Biochemist: The target is a DUF559 domain-containing protein, with this sequence: MPHAKVKPQHREHARQMRKALTDAELKFWNAVRAHRLDGLSFRRQLPVAGYIVDFACPSHKIIVELDGFQHAEDAAAAYDRQRTRTLEELGWTVLRFWNDDILKDIDNVCLHIIRTAEENQP

The starting minibinder, our first template, is: SEELKREMLAMVHEIDEEAERRPDLRPYEDRAMRIVLEFLEIPSPAGKEAKLRELQAVYREWEAALAQ

Structure prediction before any mutation:
């Protein structure tokens, strides 16, 4: 088998590998794992279209991204916009929440996801 | 402290990944997640180290169960 490197994904893999589960990500995962949120099936670190997304519910085509306080350079911001566009073009609804919202207001985050899932019924 | 957290998260990650393939092992994921979330709330280094030891015990039990 050839050992070709996938150059466009190298930045995505490095981003995910540098990122330890934050307190917010751990709290969020605990809320949605094992069908705990309205029976929805969430996966962590799911490969989609050459990206690795933090959390996804494939049956309802929901991606959830958790954001900390941003330090993005212009190139990083452009990469993130293209990533979101690609995922949305494939039919995914991409939801973004601040880490503080997860830590301080997890119930409202969960309600938003449930409403999105109702809209995205398979 | 960050090294301690990273070590704990690595163990939880392994347990969580296998829970999808082995739903019978989800009780270990439940225990591991509880321990880590408690770890985050403990202010003292000694209390945090005690939680690491708790998680290590759960991890060893999980390894044995996974081999079945």

Structural biologist: Every structure and every effect on binding here comes from computation, not experiment.

Biochemist: Suppose I claim that changing the binder's Asp30 to Met improves on the template. Do you agree?

Structural biologist: I disagree; it is predicted to bind worse. Asp30, on helix 2, forms a salt bridge with the target's Arg33. Methionine has no charge to offer that arginine, and the mutant cannot be placed reliably on the target. The lost charge pair is the likely cause, and Asp30 stays.

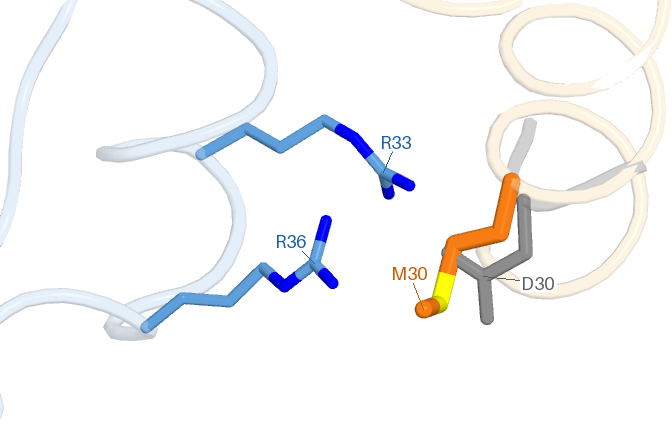
Asp30 to Met, overlaid on the template's pose near target Arg33 and Arg36, with the old side chain gray, the new one orange and target residues blue. Here and below, any dashes link polar atoms that lie close in one sampled model; the text follows the consensus of the predictions, so the two can differ.

Biochemist: Should I expect Val36 to Ile to leave binding intact, or change it?

Structural biologist: Expect a large change for the better. Both side chains rest against the target's Leu26 from helix 2. Isoleucine keeps valine's branched shape and adds a carbon, so it probably fills the space beside that leucine more completely. This mutant becomes the template.

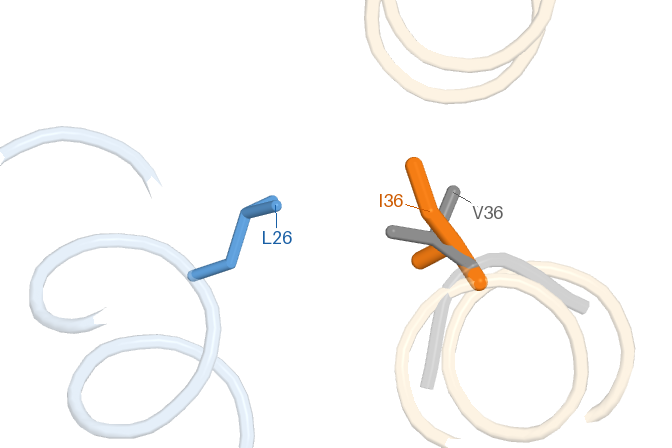
Val36 to Ile, beside target Leu26.

Biochemist: Is Asp16 to Gln an upgrade or a downgrade?

Structural biologist: A large predicted downgrade. Asp16, on helix 1, touches and hydrogen-bonds to the target's Trp29 and forms a salt bridge with its Arg44. Glutamine lies against Arg44 and hydrogen-bonds to it, but loses both the charge pairing and Trp29. The binder's Glu29 picks up a hydrogen bond to that tryptophan, apparently without making up the loss.

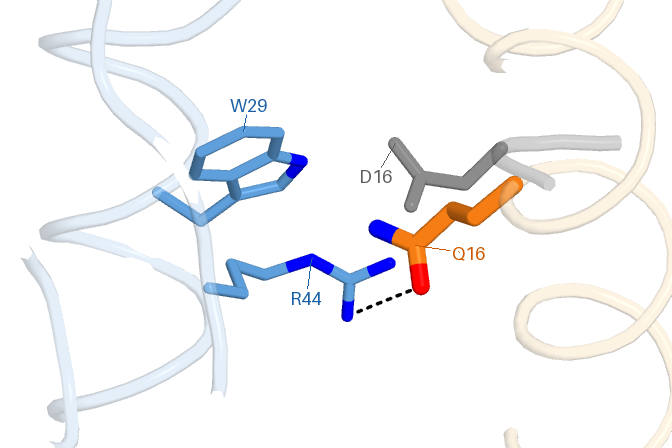
Asp16 to Gln, with target Trp29 and Arg44.

Biochemist: Is Leu9 to Asn likely to harm binding?

Structural biologist: No, it is predicted to be neutral. Leu9, on helix 1, contacts the target's Thr22 and Leu26, whereas the polar asparagine settles against its Ala20. That even trade suggests a hydrophobic side chain is not essential here. The template keeps leucine.

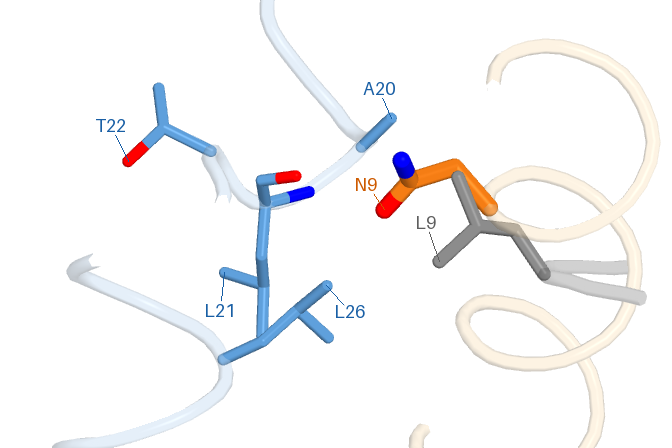
Leu9 to Asn, with target Ala20, Leu21, Thr22 and Leu26.

Biochemist: What is the verdict on Met33 to Gln: tighter, looser or the same?

Structural biologist: Much looser, by the prediction. Met33, on helix 2, nestles among the target's Leu26, Asn30 and Arg33. With glutamine, no dependable binding arrangement emerges. The two side chains are similar in length, so the trouble is probably a polar amide where the surface favors nonpolar packing.

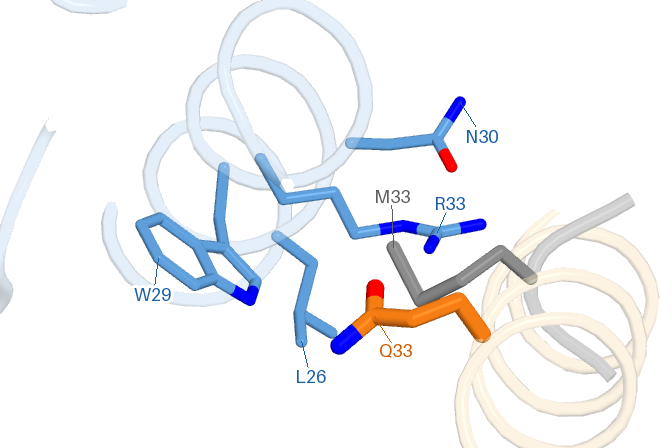
Met33 to Gln, among target Leu26, Trp29, Asn30 and Arg33.

Biochemist: Say I claim that the Leu37 to Phe mutant binds better than the template. Agree or disagree?

Structural biologist: Disagree; its computed binding is far worse. Leu37, on helix 2, fits against the target's Leu26, Lys27 and Asn30, and the mutant has no well-defined position on the target. Phenylalanine is hydrophobic too, so I infer that its broad, rigid ring is a poor shape for this spot.

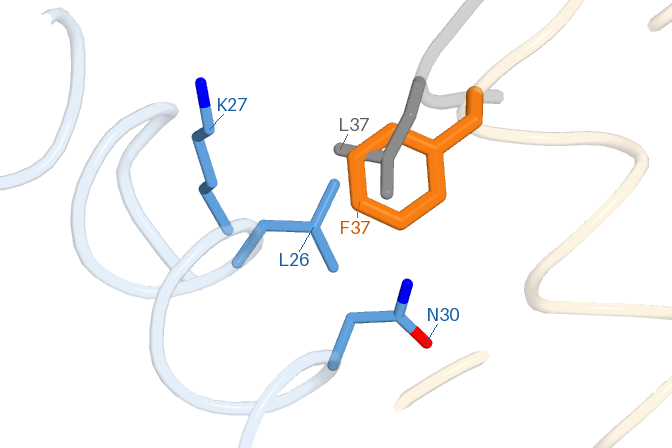
Leu37 to Phe, with target Leu26, Lys27 and Asn30.

Biochemist: Would Lys5 to Tyr change binding or leave it intact?

Structural biologist: Change it for the worse, according to the prediction. Lys5, on helix 1, makes a salt bridge with the target's Asp23. Tyrosine leans on the target's Thr22 instead, and the binder's Leu9 loses touch with target Leu26. The new aromatic contact seems a poor exchange for the charge pair and that packing.

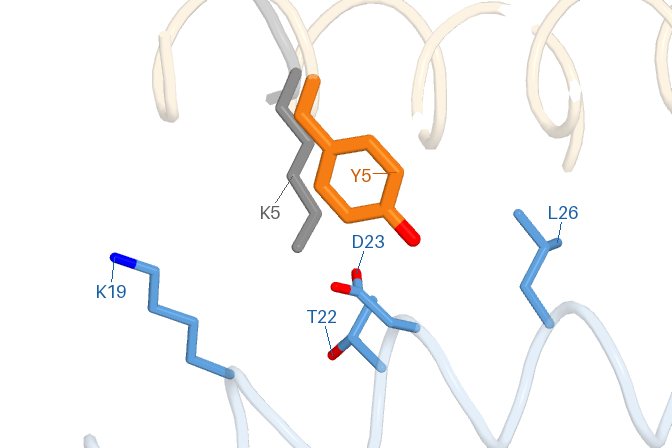
Lys5 to Tyr, near target Lys19, Thr22, Asp23 and Leu26.

Biochemist: For binding, does Met33 to Phe count as an upgrade or a downgrade?

Structural biologist: A predicted upgrade. Phenylalanine keeps methionine's contacts with the target's Leu26, Asn30 and Arg33 and also reaches its Trp29, as the binder shifts position. The ring plausibly offers a broader nonpolar face to this patch, which fits the poor showing of polar glutamine. Phe33 joins Ile36 in the template.

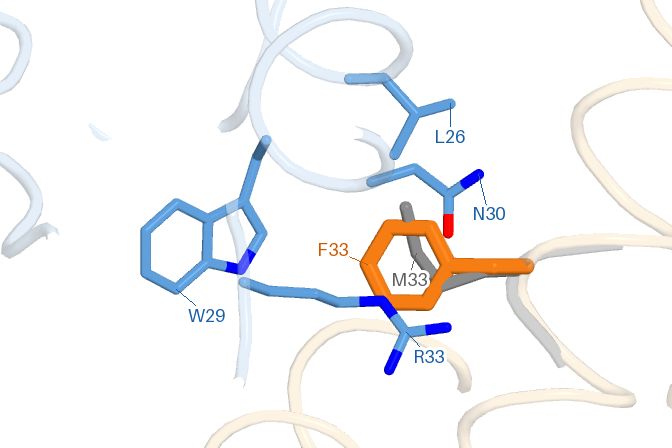
Met33 to Phe, among target Leu26, Trp29, Asn30 and Arg33.

Biochemist: Is Ala32 to Gly likely to be harmful?

Structural biologist: Yes, the predicted harm is large. Neither residue makes lasting contact with the target, so contacts don't explain it, although the binder does sit differently. Glycine makes a backbone more flexible and may unsettle helix 2 right beside Phe33, but that is an inference.

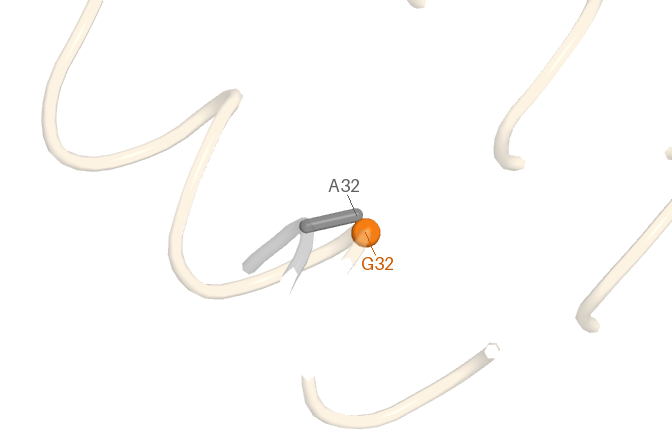
Ala32 to Gly, with no target residue close enough to be drawn.

Biochemist: Give me a verdict on Leu40 to Ala: tighter, looser or the same?

Structural biologist: Looser, as modelled. Leu40, farther along helix 2, lies against the target's Asp23. Alanine only grazes that residue, and the binder moves. Even a charged residue offers surface to pack against, and a lone methyl group is probably too short to use it.

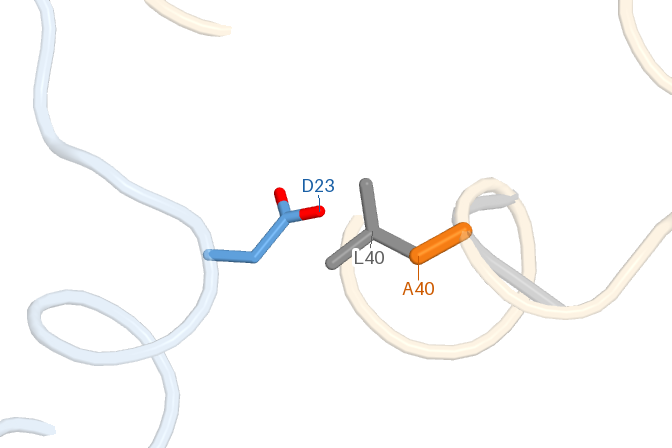
Leu40 to Ala near target Asp23, with the old binder overlaid on the new pose.

Biochemist: Take the claim that Leu37 to Arg beats the template. Do you agree?

Structural biologist: No; binding is predicted to be far worse. Leucine sits against the target's Leu26, Lys27 and Asn30, while the arginine mutant yields no trustworthy complex. A long, positive side chain would sacrifice compact hydrophobic packing and might also be repelled by Lys27.

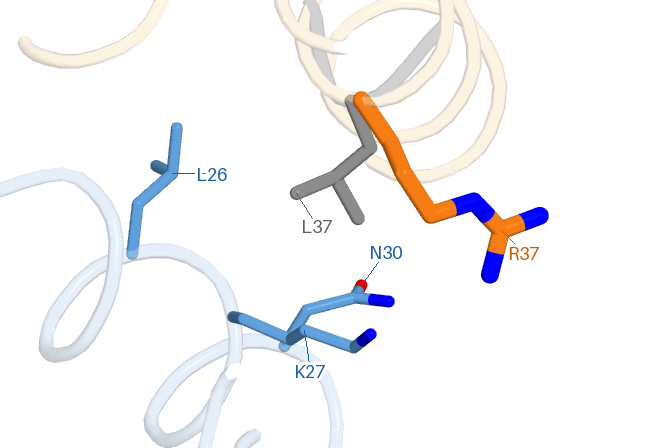
Leu37 to Arg, overlaid on the template's pose beside target Leu26, Lys27 and Asn30.

Biochemist: Should I expect Leu37 to Lys to preserve binding or alter it?

Structural biologist: Expect it to become much worse. Leucine's partners are the same, and again the mutant's placement is uncertain. Repulsion from the target's Lys27 may contribute, but uncharged phenylalanine also fares badly. The simplest reading of all three substitutions is that this site favors leucine's size and shape along with its nonpolar character.

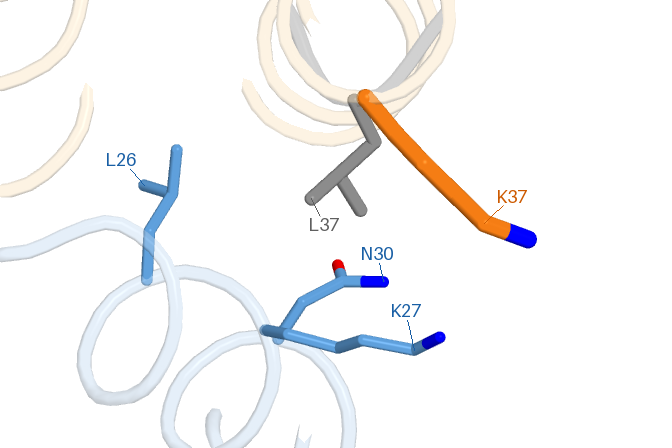
Leu37 to Lys, overlaid on the template's pose beside target Leu26, Lys27 and Asn30.

Biochemist: Is the Glu29 to Lys mutant a step up or a step down?

Structural biologist: A long step down in predicted binding. The binder's Glu29, on helix 2, lies along the target's Arg33 and forms a salt bridge with it. With lysine, no convincing bound arrangement appears. Reversing the charge probably turns attraction into repulsion, and the result at Asp30 also suggests that Arg33 favors acidic neighbors.

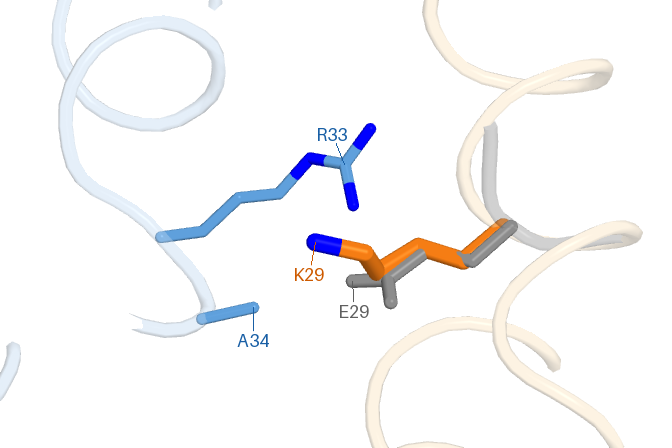
Glu29 to Lys, overlaid on the template's pose near target Arg33 and Ala34.

Biochemist: Is Asp16 to Ser likely to hurt binding?

Structural biologist: No, the computed effect is about neutral. Serine gives up aspartate's salt bridge to the target's Arg44 and its packing against target Trp29, but hydrogen-bonds to both. The binder also shifts, and its Glu20 pairs with Arg44. That replacement charge and the retained bond to Trp29 may explain why serine is tolerated where glutamine is not. The template keeps Asp16.

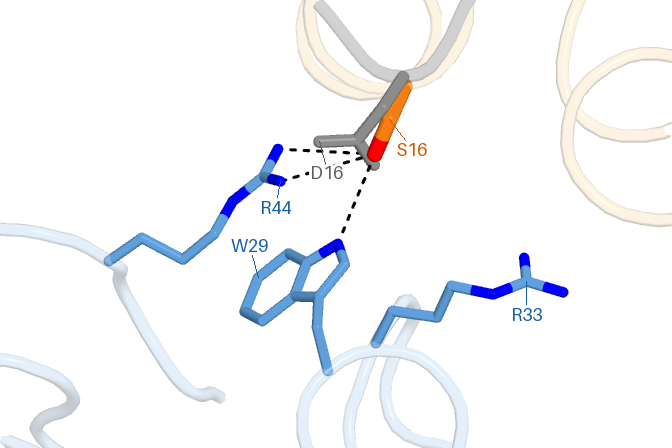
Asp16 to Ser, with target Trp29, Arg33 and Arg44.

Biochemist: Your verdict on Glu17 to Asp: tighter, looser or unchanged?

Structural biologist: Tighter, in the prediction. Glu17, on helix 1, has no consistent partner on the target, whereas aspartate forms salt bridges with the target's Arg18 and Arg44. The charge is the same, so the gain probably comes from the shorter side chain holding its carboxylate where both arginines can reach it. Asp17 enters the template.

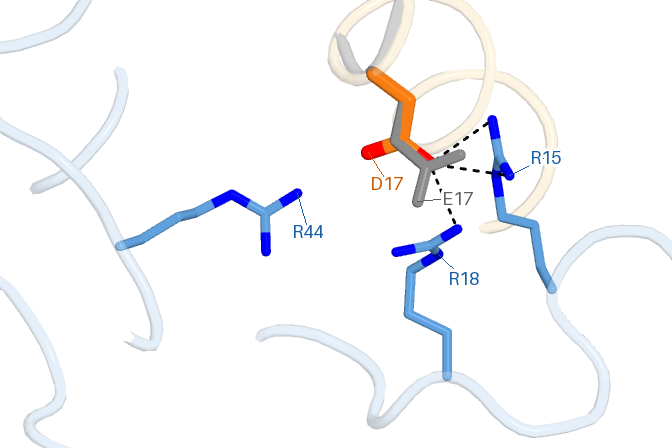
Glu17 to Asp near target Arg15, Arg18 and Arg44, with the old binder overlaid on the new pose.

Biochemist: If I claim that His13 to Asp makes a better binder than the template, do you agree?

Structural biologist: I disagree; they are predicted to be about equal. His13, on helix 1, rests on the target's Ala20 and Leu21 and hydrogen-bonds to the backbone of Leu21. Aspartate exchanges those contacts for a salt bridge with target Arg44. Gain and loss appear to cancel, and His13 stays.

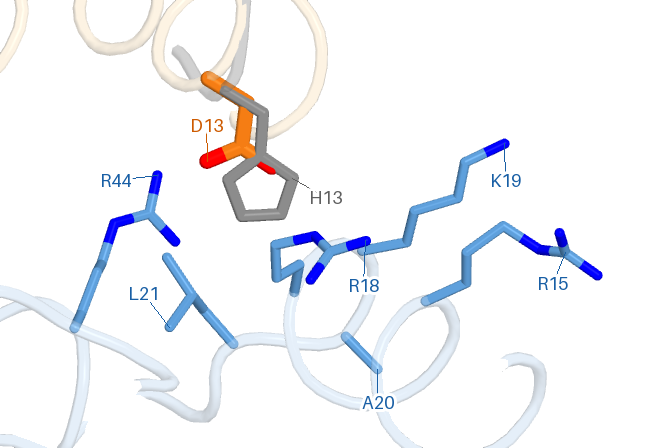
His13 to Asp, with target residues including Ala20, Leu21 and Arg44.

Biochemist: Would Leu9 to Tyr leave binding as it is, or change it?

Structural biologist: It changes predicted binding for the worse. In this template Leu9 touches the target's Leu26. Tyrosine keeps that contact, reaches the target's Leu21 and Thr22, and hydrogen-bonds to its Asp23. However, the binder shifts, and its His13 comes away from target Ala20. Since the smaller asparagine is tolerated, the ring's bulk may disturb the surrounding fit.

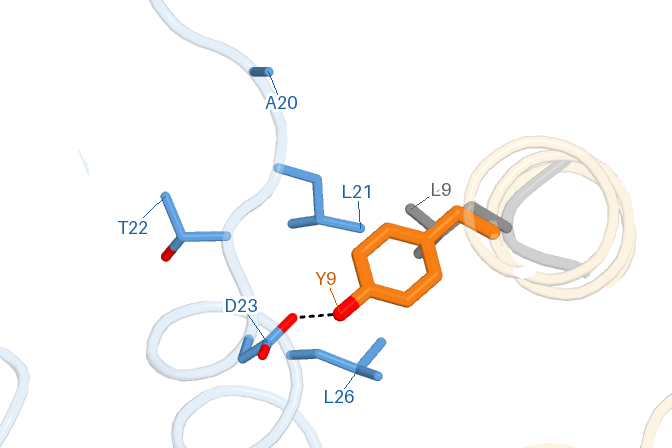
Leu9 to Tyr, with target Ala20, Leu21, Thr22, Asp23 and Leu26.

Biochemist: Which design ranks best overall?

Structural biologist: The one combining Val36 to Ile, Met33 to Phe and Glu17 to Asp. It is predicted to bind far better than the starting design, and its interface is modelled with confidence. Its sequence is: SEELKREMLAMVHEIDDEAERRPDLRPYEDRAFRIILEFLEIPSPAGKEAKLRELQAVYREWEAALAQ

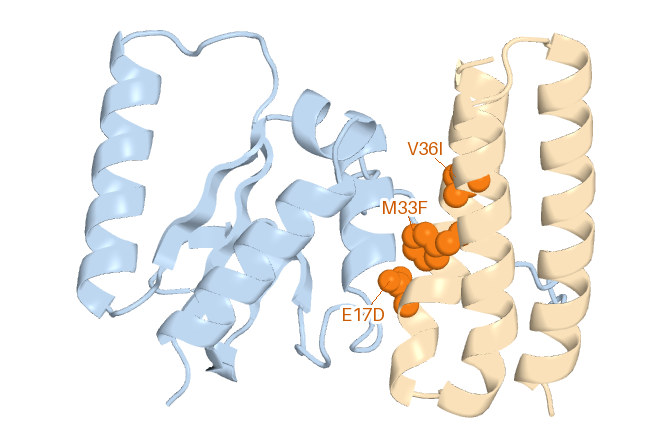
The whole final complex, with the target pale blue, the binder pale orange and the substituted side chains Asp17, Phe33 and Ile36 as orange spheres.

Biochemist: So what does this target want from a binder?

Structural biologist: The predictions favor a nonpolar face on helix 2, fitted around the target's Leu26. That means an aromatic ring at binder position 33 that also reaches target Trp29, isoleucine at 36, leucine at 37, and enough length at 40 to meet target Asp23.

Around that face, they favor complementary charges: binder Glu29 and Asp30 for target Arg33, binder Asp16 and Asp17 for target Arg44, with Asp17 also reaching target Arg18, and binder Lys5 for target Asp23. Helix 1 allows some latitude, accepting asparagine at 9, aspartate at 13 or serine at 16 as single substitutions, each with alternative contacts.

They argue against removing or reversing the charges at binder positions 5, 29 and 30, and against glutamine at 16 or 33, glycine at 32, alanine at 40 and positive side chains at 37. Added bulk is favored only where it seems to fit: a ring improves predicted binding at 33 but weakens it at 9 and 37.